The target is an ASCH domain-containing protein from Actinomycetota, possibly a single domain of it.

Target sequence: MLELGLPGSHRARLNALVMAQQKTATAGLWDEYLEEGELVEEVGEHLYLVNDLGEPIGEIEVTRVDIRKFKDVDLEFALAEGESFEDIEHWRKEHRAFWSANAEPEMQSAGHEGWRITNESLVVCVWFRLVKRNS

Starting nanobody, numbered sequentially rather than by an antibody scheme: EVQLVESGGGLVQPGGSLRLSCTTSTSISRFDLTGWYRQAPGKQRELVASISKSGTTKYADSMKGRFTISRDNARNTVFLEMNNLTTEDTAVYYCNALRLLDPDSARGYWGQGTQVTVSS

This is the structural model for those sequences.
Amino acid sequence: MLELGLPGSHRARLNALVMAQQKTATAGLWDEYLEEGELVEEVGEHLYLVNDLGEPIGEIEVTRVDIRKFKDVDLEFALAEGESFEDIEHWRKEHRAFWSANAEPEMQSAGHEGWRITNESLVVCVWFRLVKRNS
Amino acid sequence: EVQLVESGGGLVQPGGSLRLSCTTSTSISRFDLTGWYRQAPGKQRELVASISKSGTTKYADSMKGRFTISRDNARNTVFLEMNNLTTEDTAVYYCNALRLLDPDSARGYWGQGTQVTVSS
């Protein structure tokens, strides 16, 4: 499943961007994949896009997966996220703030003392396309 | 792999009480939102209650005052206390947990559900 944002107006907006084919990518933090024991998405993998109730509203296919250093994430990816990032520095500012507030405390409490988001941190860049709309 | 396991469902008479538990295989403090949903036969799934990482709770209007959601981080468990049950509360109850991966994406997990049946 692909669940975007938190339930409510934020998820509805992000889902609308995917359904309009304006959002074709999403990001995650490699170290969190490892900590949670989750596999990175694979090219050709299908994921259900879901509403607030966890019900499928559409289907996406993973088309590309890149693992890049935070400093190496480029504008093409930032634009594909569909969130109106105007430049790569805006994308970096938003994601550094997010991961500093959310990932750092959780990684440290999980036993990774001193873990911090840095320019060398690995970002999982997942590209996808909409392949089915549930009517 | 993160797993959610519900327990505490069963058969209860009208006016009775039940406590549902949902135990996560990882630290529950990692989830930005956890909660309970239910689906009765022939109806759409609906939110019952949710609790955020900060402890903020939300209840569907019909559950206010009868149901209480709580979280025990030490046990990696979210609870639903259900009081004054009626036959309209008969449903499969599902636990959900959601973790934000970046500002606009999340990874969600659902339990298999636990049956609650309110019948005289």

All structures and changes in binding described here were computed from predicted interfaces, and none was measured.

## Leu100→Val

The first candidate made the edit Leu100→Val in the nanobody's CDR3, and predicted affinity fell. Leucine had rested against the target's Gly5, Leu6 and Phe98, whereas with valine the model found no reliable placement for the binder. Valine is also hydrophobic, but it is shorter and branches next to the backbone, so it may have been unable to reach that patch. The starting design remained the incumbent, the best so far.

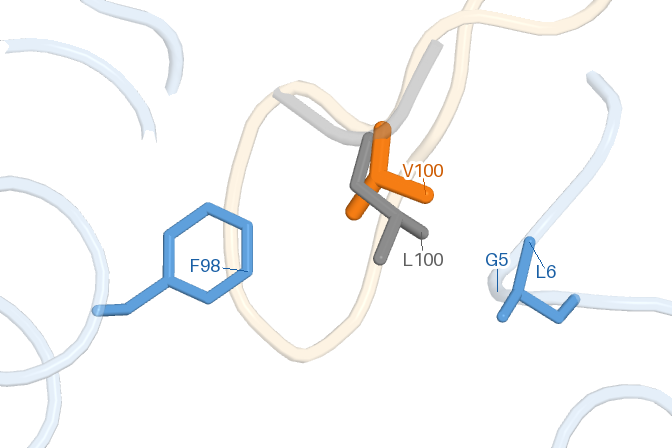
Leu100→Val beside target Gly5, Leu6 and Phe98, with the old side chain in gray, the new one in orange and the target's residues in blue. In every panel, a dashed line is a polar contact in that particular model; the discussion ignores those that don't recur across predictions.

## Ala106→Leu

With Ala106→Leu, also in CDR3, the modelled interaction got weaker. Alanine had lain against target Glu3, and the two shared a backbone-to-backbone hydrogen bond. Such a bond holds the chains close together and can leave little room for a side chain. The leucine variant had no dependable pose, so crowding was only a plausible explanation. Alanine stayed.

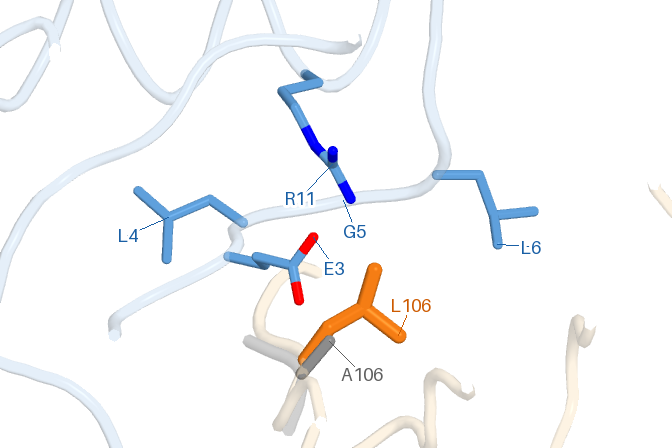
Ala106→Leu with target Glu3, Leu4, Gly5, Leu6 and Arg11.

## Arg30→Met

Arg30→Met, in CDR1, came out behind in the prediction. The arginine had formed a salt bridge with target Glu35 and leaned on target Glu106. Methionine retains a long, flexible chain but has no charge, which probably made it a poorer neighbor for these acids. The resulting complex was too uncertain to interpret, and the edit was dropped.

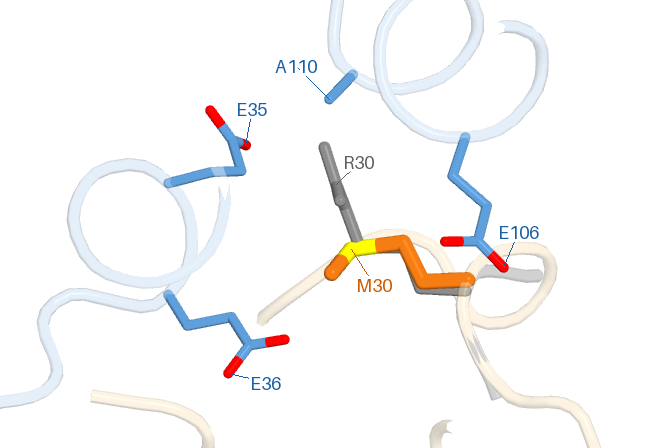
Arg30→Met near target Glu35, Glu36 and Glu106.

## Asp32→Asn

The candidate carrying Asp32→Asn in CDR1 was predicted to bind better. Both side chains only grazed target Leu6 and Asn102. Elsewhere, binder Leu98 gained contact with target Pro7, while binder Arg30 and Tyr109 lost their packing against target Glu35 and Glu38, respectively. These shifts did not clearly explain the gain, although removing a negative charge may have helped against so acidic a target. This candidate became the incumbent.

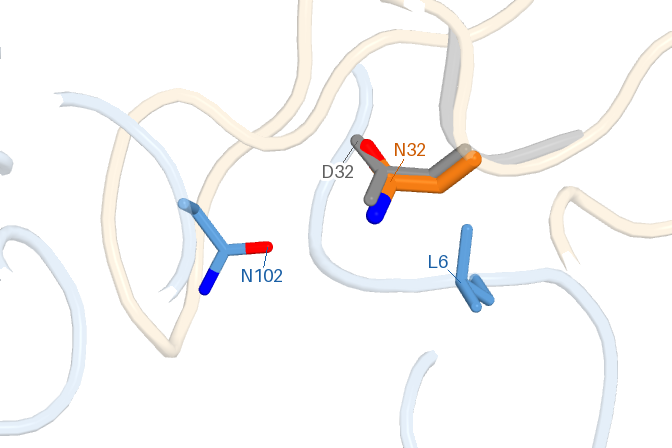
Asp32→Asn with target Leu6 and Asn102.

## Arg107→Lys

Arg107→Lys in CDR3 lowered predicted affinity. Arginine had made salt bridges to target Glu36 and Glu41 while lying against Glu38; lysine paired only with Glu38. Binder Ser105 also lost its hydrogen bond to the backbone of target Ala27. Arginine's broad guanidinium group can span neighboring acids more readily than lysine's compact amine, which may have mattered in this pose. The incumbent kept arginine.

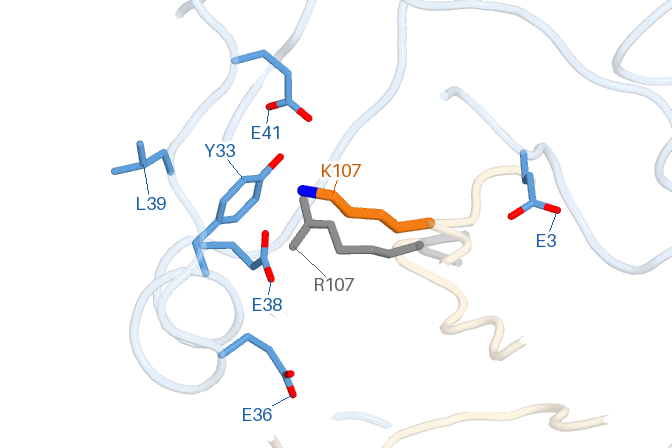
Arg107→Lys among target Glu36, Glu38 and Glu41.

## Asp102→Leu

After Asp102→Leu in CDR3, the modelled interaction became far weaker. Aspartate had sat against target Ala27, His95 and Trp99 and hydrogen-bonded to His95, though it was uncomfortably near the like charge of target Glu81. Leucine removed that charge, yet the binder could no longer be placed with confidence. Added bulk, lost polarity or both may have outweighed any relief. The edit was rejected.

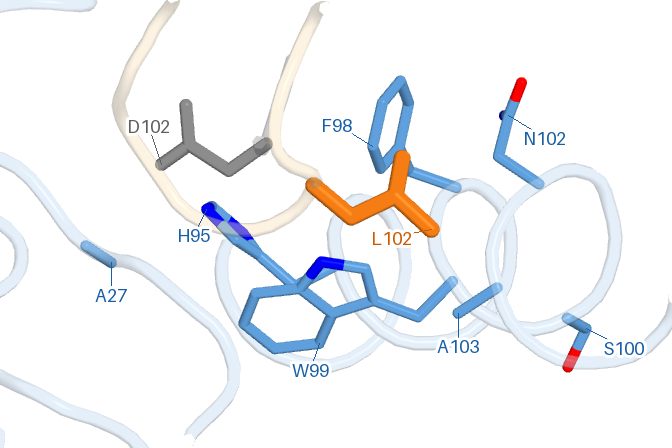
Asp102→Leu, with the variant laid onto the earlier design's pose, near target Ala27, His95, Phe98 and Trp99.

## Asp102→Thr

Asp102→Thr raised predicted affinity by a large margin. Threonine kept the contacts with target Ala27 and Trp99, gave up those with His95, and put no negative charge beside Glu81. Being small, polar and neutral, it plausibly eased the repulsion without crowding the site.

The surrounding interface shifted too. Binder Pro103 gained a backbone hydrogen bond to target His10, and target Glu106 acquired a salt bridge with binder Arg30 and contact with binder Arg99 while losing its bridge to binder Lys53. Binder Tyr37 lost a hydrogen bond to the backbone of target Asp52, and binder Leu98 left target Glu3. The new incumbent carried Asn32 and Thr102.

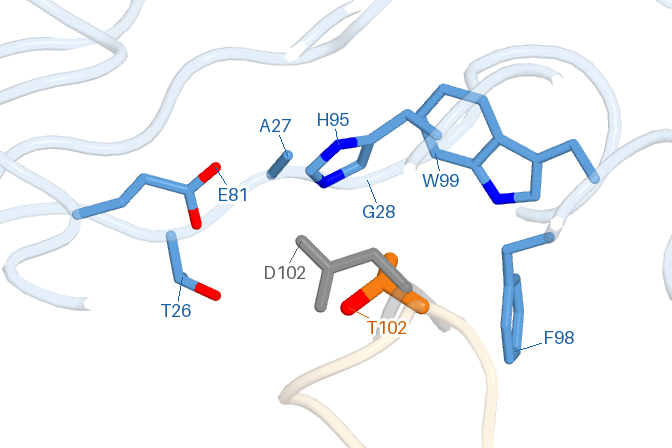
Asp102→Thr with target Ala27, Glu81, His95 and Trp99.

## Pro103→His

The next candidate, Pro103→His in CDR3, was predicted to bind worse. Histidine preserved proline's backbone hydrogen bond to target His10 and its contacts with His95 and Phe98. It also hydrogen-bonded to target Glu83 and His95 and reached Phe85, while binder Arg99 gained a salt bridge to target Glu36. The richer contacts did not account for the decline. One possibility was that proline's ring helped hold the loop in shape. Proline was retained.

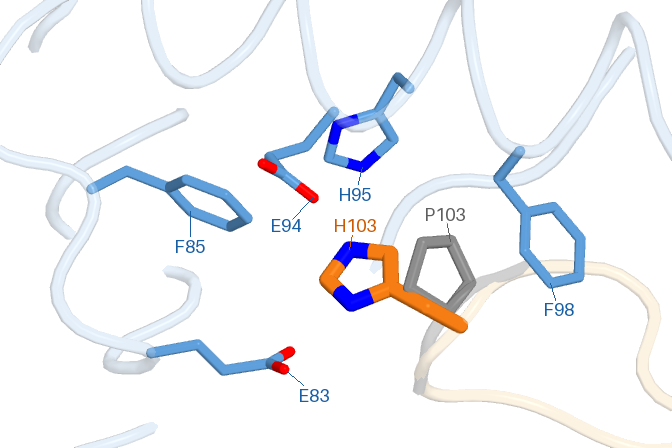
Pro103→His with target Glu83, Phe85, His95 and Phe98.

## Thr102→Val

Thr102→Val came out far behind in the prediction. Threonine had nestled against target Ala27 and Trp99, but the valine variant yielded no trustworthy complex. The two residues are nearly the same shape, with a methyl group replacing a hydroxyl, so size was an unlikely cause. The comparison suggested that polarity mattered here, even though threonine showed no hydrogen bond to the target. Thr102 stayed.

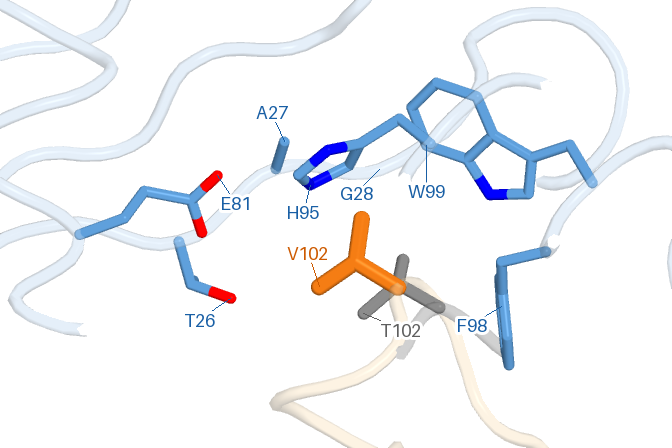
Thr102→Val near target Ala27, Glu81, His95 and Trp99.

## Ala106→Lys

Predicted affinity dropped steeply with Ala106→Lys. A positive charge might have seemed a good match for target Glu3, alanine's backbone partner, but the model could not settle on a pose. Both a hydrophobic and a charged replacement had now fared worse, which pointed to limited space as the likelier constraint. The incumbent was unchanged.

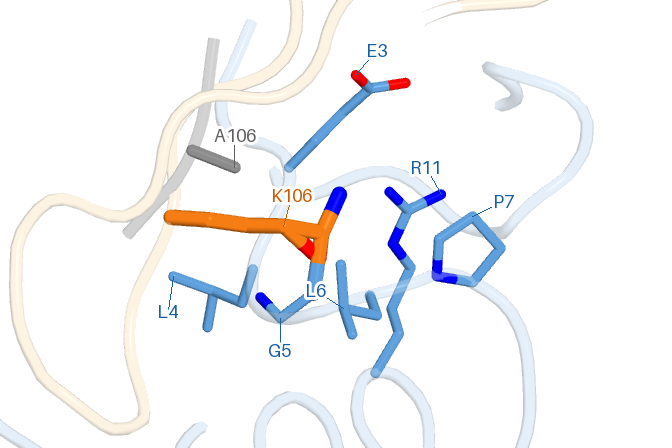
Ala106→Lys with target Glu3, Gly5, Leu6 and Arg11.

## Asp104→Phe

Asp104→Phe in CDR3 left the modelled interaction about as strong as before. Both residues made a backbone-to-backbone hydrogen bond with target Gly5 and touched Leu14 and Glu83. Phenylalanine gave up the salt bridge to target Lys23, but it escaped the repulsion from Glu81 and Glu83 and added contact with Phe85. Those gains and losses may have cancelled. The incumbent kept aspartate.

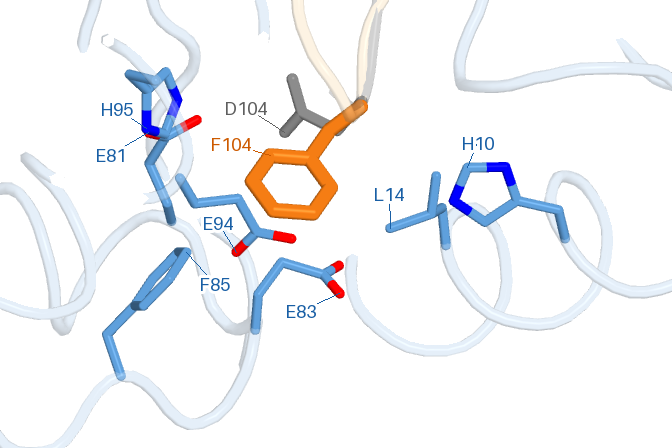
Asp104→Phe with target Leu14, Glu81, Glu83 and Phe85.

## Thr102→His

With Thr102→His, the candidate was predicted to bind much worse. No credible pose emerged to show what became of threonine's contacts with target Ala27 and Trp99. Histidine is polar, but its ring is considerably larger. Together with aspartate, leucine and valine, it suggested that this site needed a residue both small and polar, preferably uncharged. Threonine was kept.

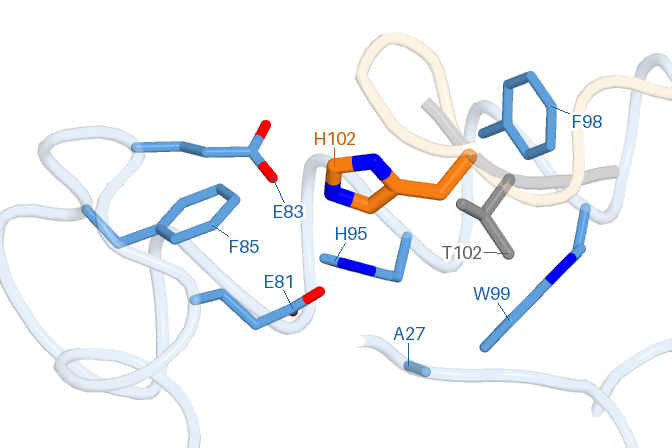
Thr102→His near target Ala27, Glu81, His95 and Trp99.

## Arg107→Lys with Thr102 present

Arg107→Lys was tried again, and predicted affinity held roughly level. In this incumbent, arginine bridged only to target Glu38, and lysine made the same bridge. The earlier penalty had come when arginine was engaging target Glu36 and Glu41, so the cost of the edit appeared to depend on the pose around it. With nothing gained, arginine remained.

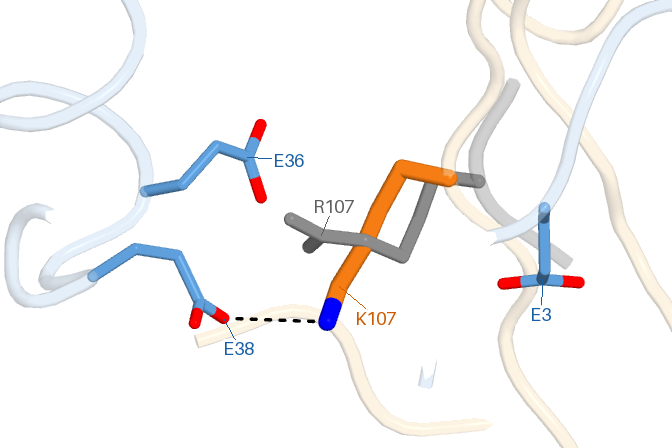
Arg107→Lys with target Glu3, Glu36 and Glu38.

## Gly108→Ser

Gly108→Ser in CDR3 strengthened the modelled interaction. Glycine had hydrogen-bonded to target Glu3 through its backbone. Serine preserved that bond and added one from its side chain to the same residue. A small hydroxyl donor suits a nearby glutamate, and the added bond was the likely source of the gain. Ser108 joined Asn32 and Thr102 in the incumbent.

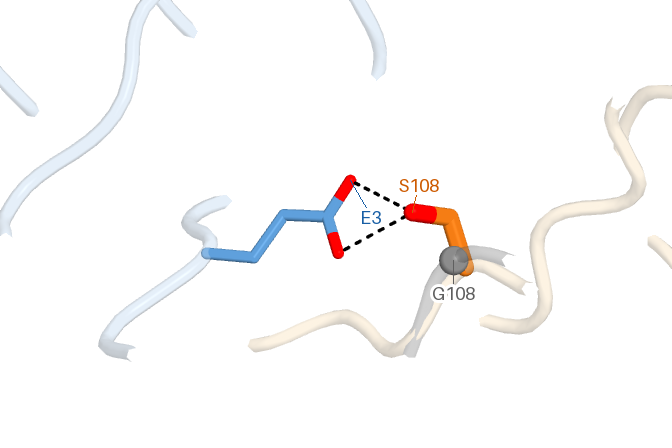
Gly108→Ser beside target Glu3.

## Arg99→Gly

The candidate with Arg99→Gly in CDR3 fell behind in the prediction. Arginine had formed a salt bridge with target Glu32 and rested against Glu106, whereas glycine made no lasting contact with the target. Binder Asn32 moved against target Leu6, evidently without making up the difference. The lost charge pairing was a likely cause, perhaps compounded by a more flexible loop. Arg99 stayed.

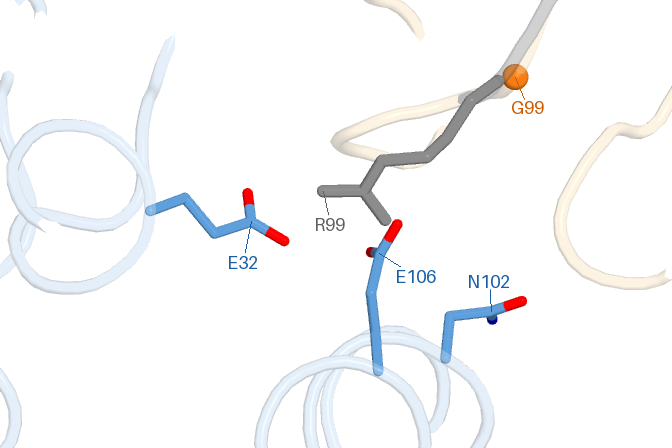
Arg99→Gly with target Glu32, Asn102 and Glu106.

## Leu98→Ser

Leu98→Ser in CDR3 made little difference to predicted affinity. Leucine had lain against target Pro7, while serine only brushed Leu6 and Pro7. Meanwhile, binder Asn32 and Leu33 gained contact with target Leu6, and framework Arg45 with target Leu53. These contacts may have compensated, or the leucine may have contributed little in the first place. The edit was not carried forward.

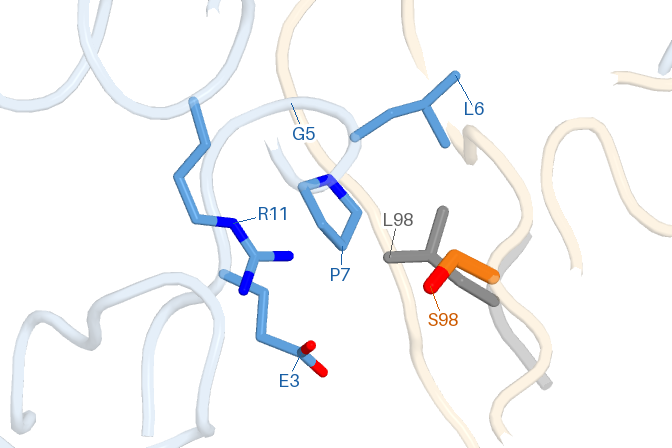
Leu98→Ser near target Glu3, Leu6 and Pro7.

## Arg107→Val

Arg107→Val finished about even with the incumbent in the prediction. Arginine's salt bridge and packing with target Glu38 disappeared, and valine made only glancing contact with target Glu3. Since both lysine and valine were tolerated once Thr102 was present, the Glu38 bridge seemed to add little in this pose. The incumbent stood.

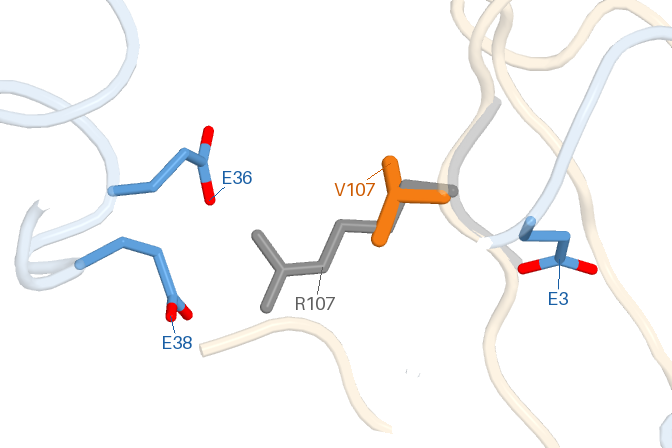
Arg107→Val with target Glu3, Glu36 and Glu38.

## Leu100→Met

Under Leu100→Met, the strength of the modelled interaction was essentially unchanged. Methionine covered the same target residues as leucine, Gly5, Leu6 and Phe98, although binder Pro103 lost its backbone hydrogen bond to target His10. Set beside the earlier valine result, this suggested that the patch accepted a hydrophobic side chain provided it had enough reach. Leucine was retained.

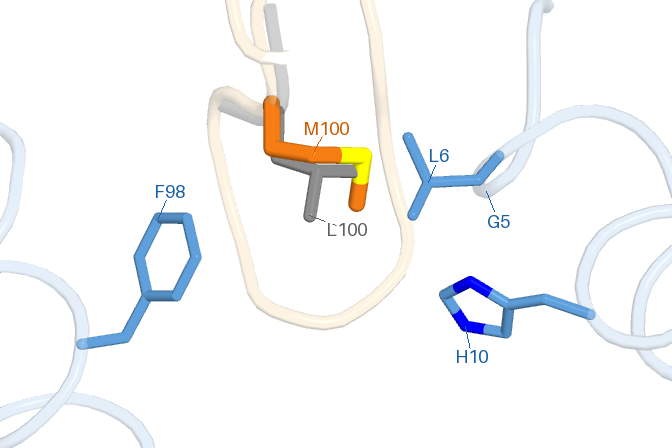
Leu100→Met with target Gly5, Leu6, His10 and Phe98.

## The final design

The best design overall carried Asp32→Asn, Asp102→Thr and Gly108→Ser. Its interface was modelled with confidence, and it was predicted to bind far better than the starting nanobody, with the largest step coming from Asp102→Thr.

Final sequence: EVQLVESGGGLVQPGGSLRLSCTTSTSISRFNLTGWYRQAPGKQRELVASISKSGTTKYADSMKGRFTISRDNARNTVFLEMNNLTTEDTAVYYCNALRLLTPDSARSYWGQGTQVTVSS

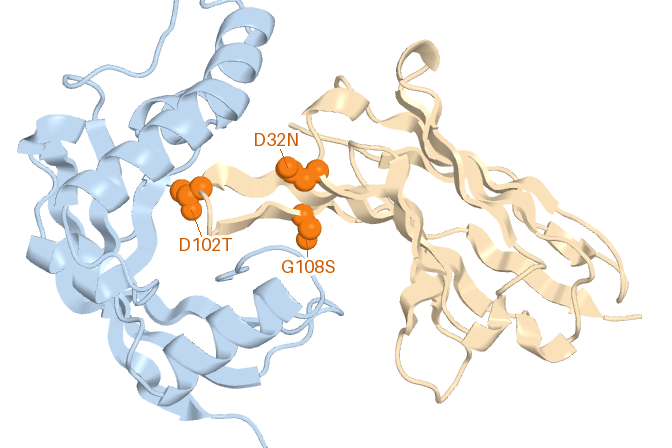
The whole final complex, with the target in pale blue, the binder in pale orange and the side chains of Asn32, Thr102 and Ser108 as orange spheres.

## What the target wants from a binder

The predictions favored an interface carried mainly by CDR3, lying against the target's N-terminal stretch and the helix bearing His95, Phe98 and Trp99. Binder position 102 was especially selective, with small, neutral, polar threonine doing best beside target Trp99. Position 100 suited a longer hydrophobic residue, leucine or methionine, against target Gly5, Leu6 and Phe98, and proline was preferred to histidine at 103. Next to target Glu3, the model favored a small alanine at binder position 106 and a hydrogen-bonding serine at 108.

Charge appeared to matter at particular sites. The predictions favored arginine at binder position 30, which finally paired with target Glu36 and Glu106, and at 99, which paired with target Glu32. Neutral residues did better than aspartate at binder positions 32 and 102. Positions 98 and 104 tolerated the replacements tried, as did 107 once Thr102 was in place.

The changes to avoid, according to the predictions, were hydrophobic or bulky residues at binder position 102, large side chains at 106, a short branched one at 100, and removal of the arginines at 30 and 99. Extra contacts alone, as with histidine at 103, did not ensure a stronger modelled interaction.